Interviewer: The target is acyl carrier protein from Enterobacterales: MDEVKDKVVGILVGNFGLNEEKVKENNDLESLGVDSIITIEIQLDLERAFNIKIPDGDILTNFTVLDISTYIKNKG

The starting nanobody, numbered sequentially along its chain, is: QVQLQESGGGLVQAGGSLRLSCAASAADFRIYKLGWYRQAPGKERAAAAAAIEGYPPIAADSVKGRFTISRDNAKNTVYLQMNSLKPEDTAVYYCAARLSRRNLELYWGQGTQVTVSS

In silico complex, binder last:
């Protein structure tokens, strides 16, 4: 059970309406319709959810849910 | 549906300032989330600045501290204040709008050219 990944999926699907199946299939954010402004919104939601600081631009549109999960695990 | 029209672009010397405007026509302007994008020659269109509810204004790292987005609901207008302009800021600037964070579809303006000379 990967609690970080599950929480990230919940944010991407619940807060941003991304396709759950494609997120779980590890499609990158750009292929899901996310641009650089939306990545900033995602970062802000992740900061609040995980109580961490994410410098603007650290999460890129070529990131996948696994990349995001790994990033968060390395912060904490 | 929203229609967006940018204005205020032009030629400015490096170090100068420029204020872009984006006039919106919509039945309820307040429900739209608005941002500014830019497209430099030979580059893909990229986000420049955004107003995100509950957060301070957000800007791309290349313009952070120099660009500020603001909004006047009485005039159905959003602004981009651009200070300390650099030649690298030369681009067509687009206003864009969406209804919610869960709907990523953007409505685009026609763009306004900003040219920064050295």
């Amino acid at each position: 059970m990967d609690e970080v990944k599950d929480k990230v999926v919940g944010i991407l699907v619940g807060n941003f309406g991304l396709n759950e199946e494609k997120v779980k299939e590890n499609n990158d954010l750009e292929s899901l319709g996310v641009d650089s402004i939306i990545t900033i919104e995602i970062q802000l939601d992740l900061e609040r959810a995980f109580n961490i600081k994410i410098p603007d631009g650290d999460i890129l549109t070529n990131f996948t849910v696994l990349d995001i999960s790994t990033y968060i695990k390395n912060k904490g | 549906q929203v229609q967006l029209q940018e204005s205020g672009g032009g030629l400015v010397q490096a170090g100068g300032s420029l204020r872009l405007s984006c006039a919106a026509s919509a039945a309820d302007f307040r429900i739209y989330k608005l941002g500014w994008y830019r497209q430099a020659p030979g580059k893909e269109r990229a986000a420049a600045a955004a107003a995100i509810e509950g957060y301070p204004p957000i800007a791309a790292d290349s313009v952070k501290g120099r660009f500020t987005i603001s909004r006047d609901n009485a005039k159905n207008t959003v602004y981009l204040q651009m200070n300390s302009l650099k030649p690298e800021d030369t681009a067509v600037y687009y206003c864009a709008a969406r209804l919610s964070r869960r709907n990523l579809e953007l409505y685009w303006g026609q763009g306004t050219q900003v040219t920064v000379s050295s």

Designer: Every structure and effect on binding here is a model's prediction, untested by experiment.

Interviewer: What does Arg101Ile + Leu104Arg do in the binder's CDR3 loop?

Designer: Neither original residue has known partners, since the starting design cannot be placed reliably on the target. The variant is predicted to bind worse. Its position is also uncertain, so contacts offer no explanation.

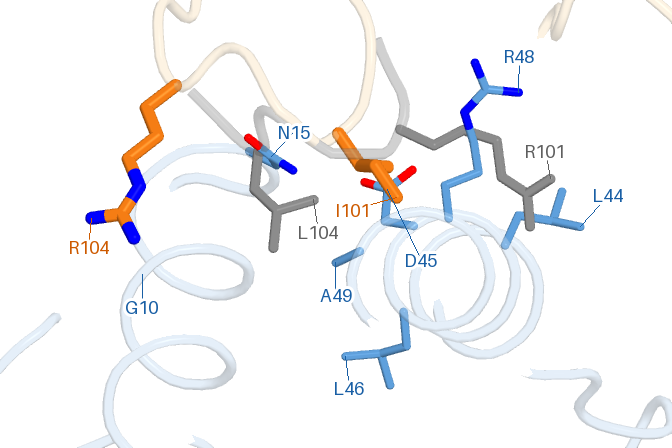
Arg101Ile + Leu104Arg near target Asn15, Leu44 and Asp45, with the old binder laid onto the new pose (old side chains gray, new orange, target blue). These views use one predicted model apiece and draw its polar contacts as dashes; a bond that most other predictions lack is treated as absent in the text.

Interviewer: What about Lys33Met, in CDR1?

Designer: Lys33 likewise has no known partners. The mutation is predicted to be beneficial and becomes the baseline. The binder now settles into a defined position, yet Met33 makes no consistent target contact. The effect may be indirect, perhaps through support of the binding loops.

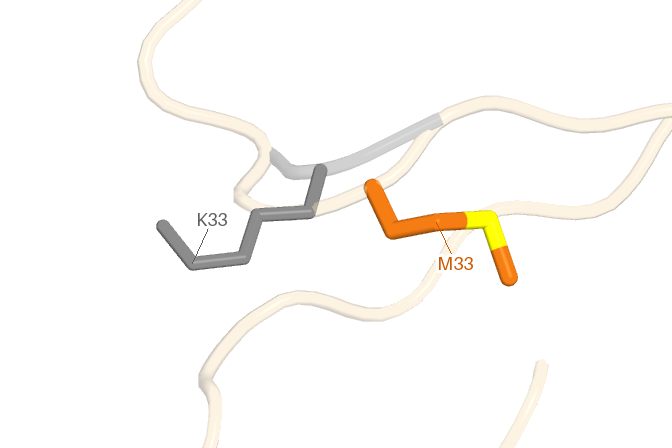
Lys33Met, with no target residue close enough to draw.

Interviewer: How does Gly54Met + Tyr55Lys + Leu104Val fare?

Designer: In CDR2, Gly54 grazes target Arg48, while Tyr55 rests against target Glu41 and Leu44 and hydrogen-bonds to Asp45. Leu104 lies against target Gly33, Val34 and Ile38. This combination is predicted to diminish binding, and the placement becomes uncertain again. Lost nonpolar contact is plausible, but no single mutation can be blamed.

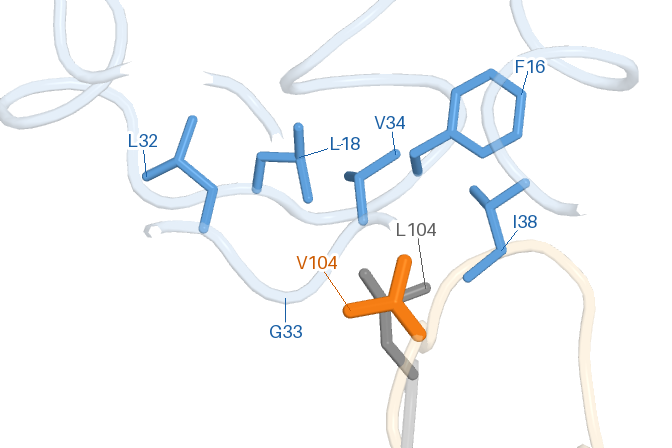
Leu104Val beside target Gly33, Val34 and Ile38.

Interviewer: And Ile52Val + Arg101Lys?

Designer: Ile52, in CDR2, touches target Glu41. Arg101 leans on target Asn15 and forms a salt bridge, a pairing of opposite charges, with Asp45. The variant is predicted to bind far more tightly and is the new baseline. Val52 and Lys101 keep those contacts, Lys101 adds target Phe16, and binder Leu104 reaches target Leu18. The slimmer side chains may allow a closer fit without sacrificing charge, though the credit belongs to the pair.

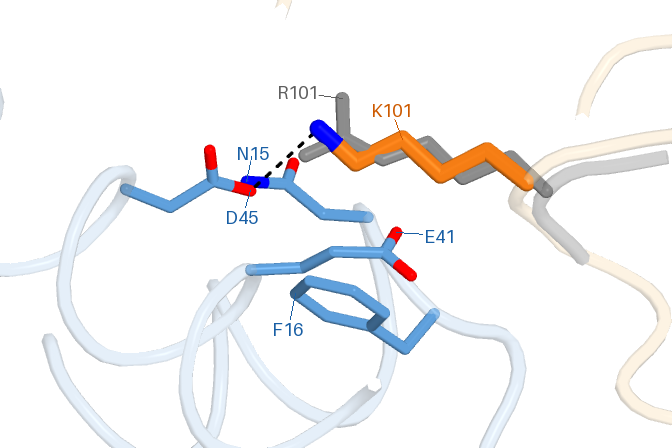
Arg101Lys among target Asn15, Phe16, Glu41 and Asp45.

Interviewer: What happens with Lys101Tyr?

Designer: Lys101 spans target Asn15, Phe16 and Asp45. Tyrosine is predicted to be strongly deleterious, and no dependable binding position remains. A neutral ring cannot form the salt bridge, and it may be too bulky for a space that suits a flexible chain.

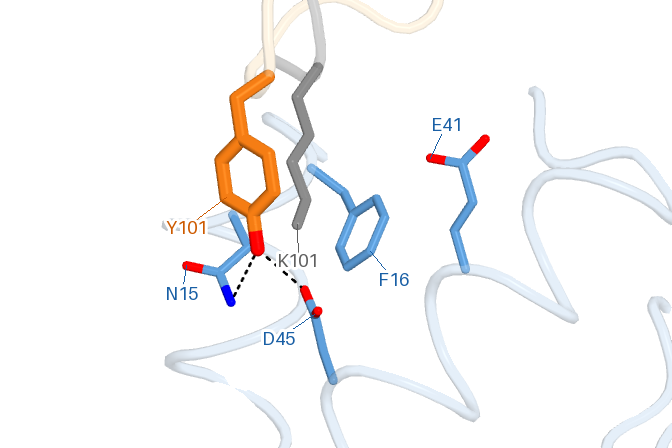
Lys101Tyr near target Asn15, Phe16 and Asp45.

Interviewer: What does Tyr32Glu change in CDR1?

Designer: Tyr32 lies against target Glu41 and hydrogen-bonds to it. The variant is predicted to bind more weakly. Glu32 puts a negative charge beside that acid, so repulsion is the likely cause. Binder Pro56 gains contact with target Leu44, but binder Arg98 and Leu104 lose target Ile38 and Leu18, respectively.

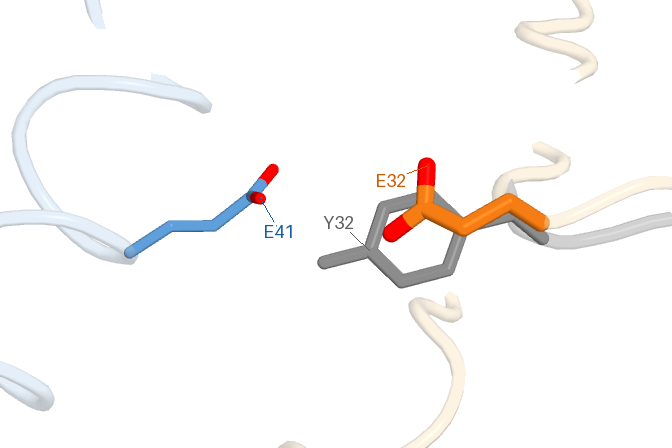
Tyr32Glu beside target Glu41.

Interviewer: What about Leu104Val alone?

Designer: Leu104 nestles among target Leu18, Gly33, Val34 and Ile38. Shortening it is predicted to diminish binding greatly. Val104 keeps these partners except Val34. Elsewhere, the binder's Tyr32 loses its hydrogen bond to Glu41, Lys101 shifts from Phe16 toward Asp45, and Arg102 trades a backbone hydrogen bond at Val13 for one at Asn15. Leucine's reach probably fills this nonpolar patch and holds the neighbors in register.

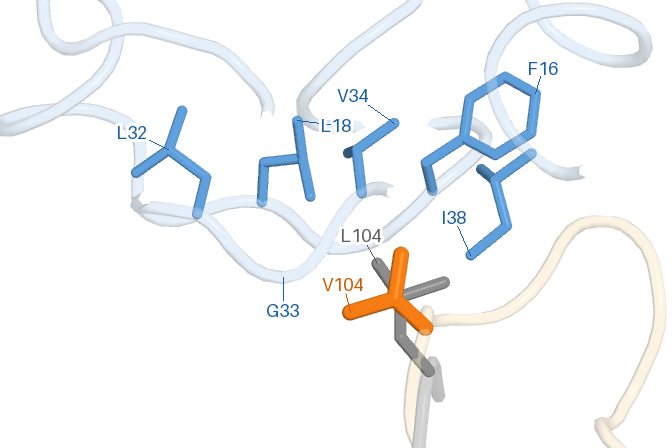
Leu104Val among target Leu18, Gly33, Val34 and Ile38.

Interviewer: How does Tyr32Arg + Val52Met + Ile58Lys turn out?

Designer: Tyr32 and Val52 both meet target Glu41, and Ile58, in CDR2, covers target Ile37 and Ile40. The variant is predicted to bind much worse, and its placement is unresolved. Lysine may be a poor partner for those greasy isoleucines, or the longer residues may crowd Glu41; the effects cannot be separated.

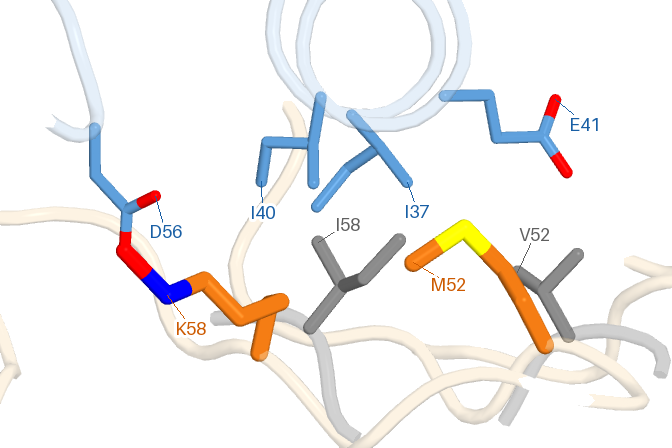
Val52Met and Ile58Lys near target Ile37, Ile40 and Glu41.

Interviewer: And Gly54Met + Lys101Ser + Arg102Tyr?

Designer: Gly54 skims target Arg48, and Lys101 pairs with target Asp45 beside Asn15 and Phe16. Arg102, in CDR3, hydrogen-bonds to the target backbone at Val13 and Gly14 and lies along Phe16 and Gly17. Together the mutations are predicted to be highly deleterious, leaving no clear binding mode. Removing both positive side chains probably costs polar anchoring, and Met54 may contribute too.

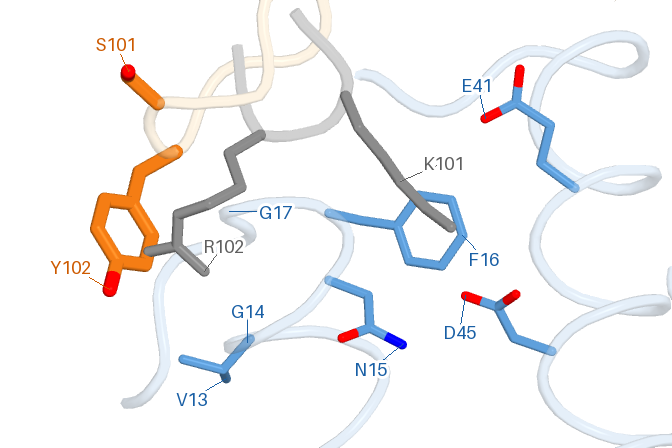
Lys101Ser and Arg102Tyr near target Val13 through Gly17 and Asp45.

Interviewer: What does Arg98Tyr do?

Designer: Arg98, in CDR3, rests on target Ile38 and forms a salt bridge with Glu41. With tyrosine, the binder is predicted to bind far more weakly and cannot be positioned with confidence. Arginine seems suited to a double job, offering a hydrocarbon stem to the isoleucine and a charged tip to the acid.

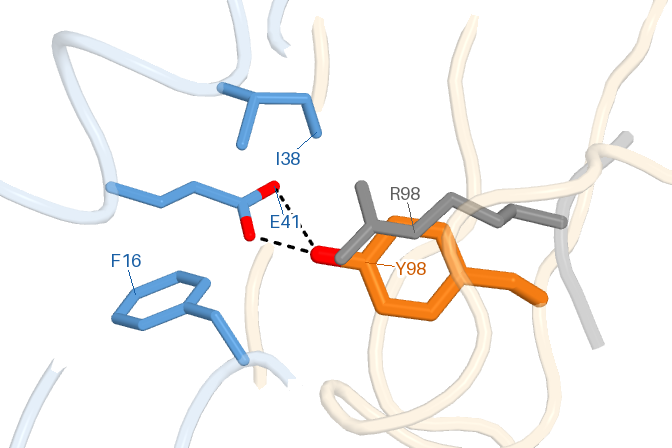
Arg98Tyr beside target Phe16, Ile38 and Glu41.

Interviewer: What comes of Arg102Trp?

Designer: Arg102 donates hydrogen bonds to the target backbone at Val13 and Gly14 and touches Phe16 and Gly17. The mutation is predicted to diminish binding. Trp102 only brushes target Asn15, Phe16 and Gly17, and the hydrogen bonds are gone. Its rigid ring probably cannot reach the backbone oxygens as arginine does.

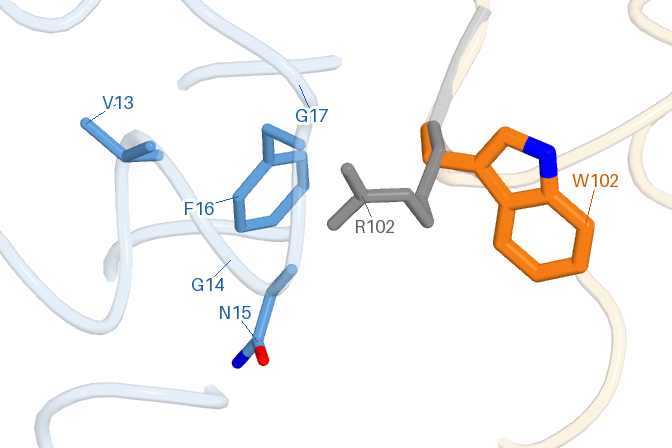
Arg102Trp beside target Val13 through Gly17.

Interviewer: How about Arg98Met + Lys101Arg?

Designer: The existing residues form salt bridges with target Glu41 and Asp45, respectively, while touching Ile38, Asn15 and Phe16. This pair is predicted to bind much worse, with no trustworthy placement. Methionine cannot supply the charge for Glu41, a likely cost. Arginine at 101 pairs with Asp45 in an earlier baseline, but its share here is unknown.

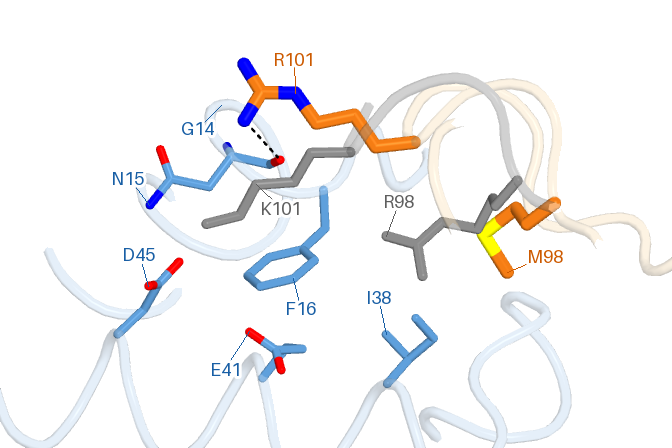
Arg98Met + Lys101Arg near target Phe16, Ile38, Glu41 and Asp45.

Interviewer: And Lys101Ser by itself?

Designer: Lys101 contacts target Asn15 and Phe16 and bridges to Asp45. Serine is predicted to be deleterious, though less so than tyrosine. Ser101 hydrogen-bonds to the target backbone at Asn15, but the salt bridge disappears. Binder Tyr32 and Arg102 lose their hydrogen bonds to target Glu41 and Val13, and binder Arg98 leaves Ile38. A small residue apparently fits without replacing lysine's reach and charge.

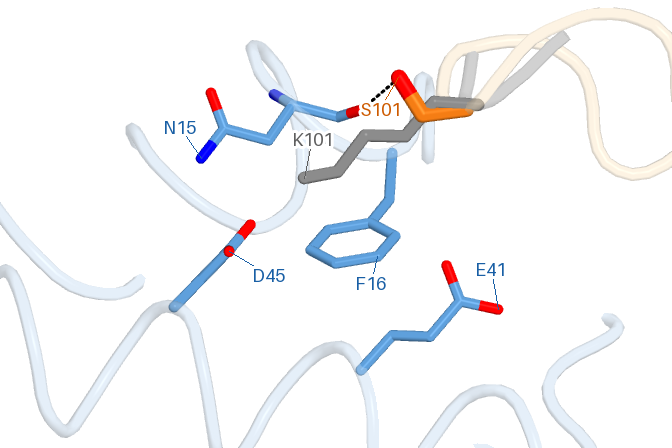
Lys101Ser near target Asn15, Phe16 and Asp45.

Interviewer: What is the effect of Ala50Met + Leu104Ser?

Designer: Ala50, in CDR2, sits against target Ile37, and Leu104 covers target Leu18, Gly33, Val34 and Ile38. The variant is predicted to bind far more weakly, and its orientation is uncertain. Serine probably leaves that patch unfilled, consistent with the valine result, while methionine might crowd Ile37.

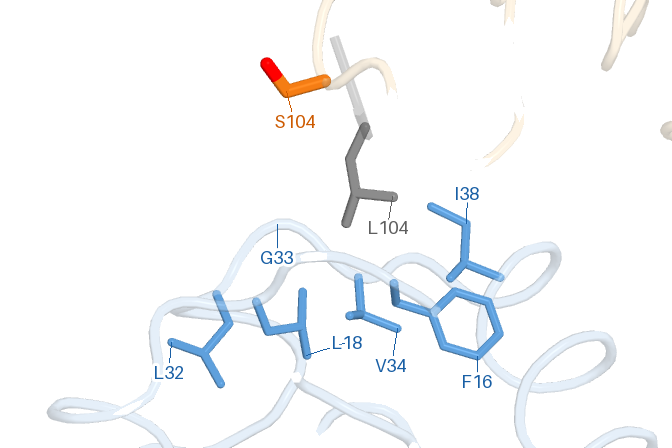
Leu104Ser near target Leu18, Val34 and Ile38, with the variant laid onto the baseline's pose.

Interviewer: What about Tyr55Trp + Arg98Asn + Lys101Met?

Designer: Tyr55 contacts target Glu41, Leu44 and Asp45, while Arg98 and Lys101 pair with those same acids. The combination is predicted to diminish binding sharply, and no reliable complex emerges. Removing the charges behind both salt bridges is a likely reason, so this says little about tryptophan itself.

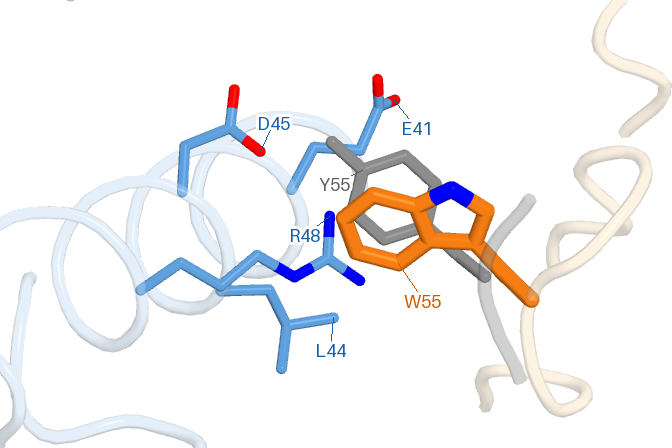
Tyr55Trp near target Glu41, Leu44 and Asp45, with the variant laid onto the baseline's pose.

Interviewer: How does Tyr55Ser + Pro56Glu fare?

Designer: Tyr55 lies on target Glu41 and Leu44 and hydrogen-bonds to Asp45; its CDR2 neighbor Pro56 just grazes Leu44. The variant is predicted to bind worse. Neither new residue holds a lasting target contact. Uncovering Leu44 may matter, as may losing proline's stiffness or adding negative charge near an acidic helix.

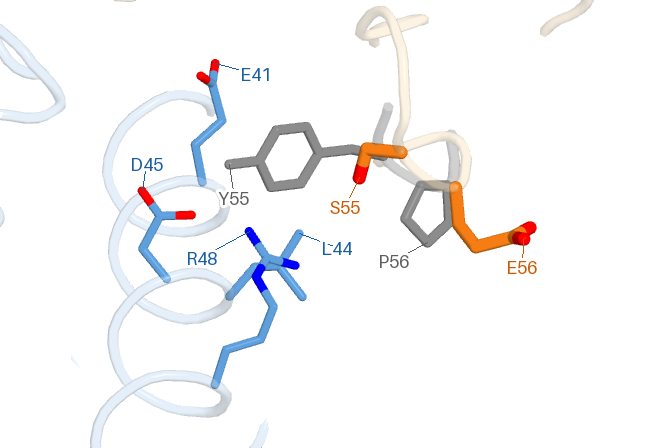
Tyr55Ser + Pro56Glu near target Glu41, Leu44, Asp45 and Arg48.

Interviewer: And Phe29Ser + Glu53Asp + Tyr55Val?

Designer: Phe29 in CDR1 and Glu53 in CDR2 have no consistent target partners, whereas Tyr55 meets target Glu41, Leu44 and Asp45. The variant is predicted to boost binding and becomes the baseline. Ser29 and Asp53 also lack steady contacts. Val55 keeps only Leu44, and binder Lys101 loses target Asn15. The contacts do not explain the gain, and no single mutation can claim it, but tyrosine's hydrogen bond appears dispensable in this combination.

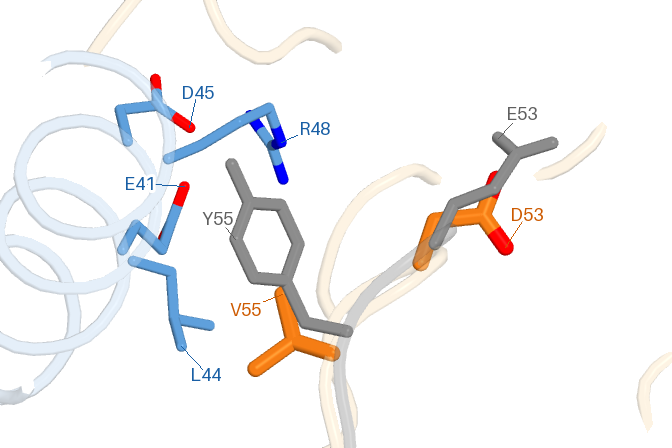
Glu53Asp and Tyr55Val near target Glu41, Leu44, Asp45 and Arg48.

Interviewer: Which design is best overall?

Designer: That one, carrying Phe29Ser + Lys33Met + Ile52Val + Glu53Asp + Tyr55Val + Arg101Lys. It has a well-defined modelled interface and is predicted to bind far better than the start: QVQLQESGGGLVQAGGSLRLSCAASAADSRIYMLGWYRQAPGKERAAAAAAVDGVPPIAADSVKGRFTISRDNAKNTVYLQMNSLKPEDTAVYYCAARLSKRNLELYWGQGTQVTVSS

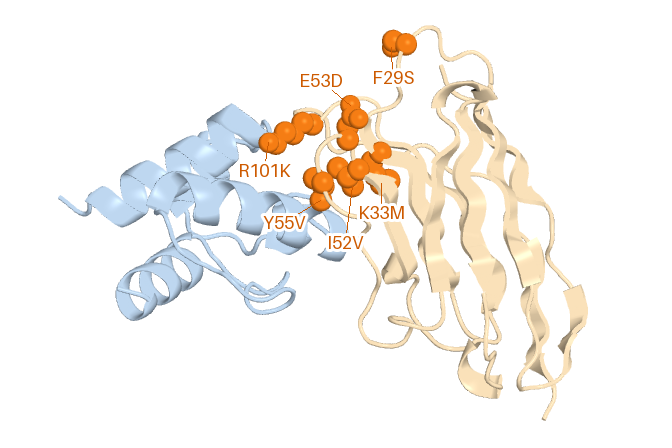
The final complex, with the target pale blue, the binder pale orange and side chains that differ from the start as orange spheres.

Interviewer: What does this target want from a binder?

Designer: The predictions favor long, positive side chains facing its acids: Arg98 at target Glu41 and Lys101 at target Asp45. They also favor hydrogen-bond donors, Tyr32 for target Glu41 and Arg102 for the target backbone at Gly14. In the binder's framework, Tyr37 hydrogen-bonds to target Asp35 and Lys64 pairs with target Asp56, though no variant tests either.

Nonpolar contacts carry the rest. Binder Leu104 fills the patch at target Leu18, Gly33, Val34 and Ile38. Binder Ala47, Ala50 and Ile58 surround target Ile37, while compact valines at 52 and 55 meet target Glu41 and Leu44. Methionine is preferred over lysine at binder position 33, despite making no steady contact.

The predictions argue against an acid at binder position 32, a shorter residue at 104, loss of the positive charge at 98 or 101, and bulky aromatic rings at 98, 101 or 102.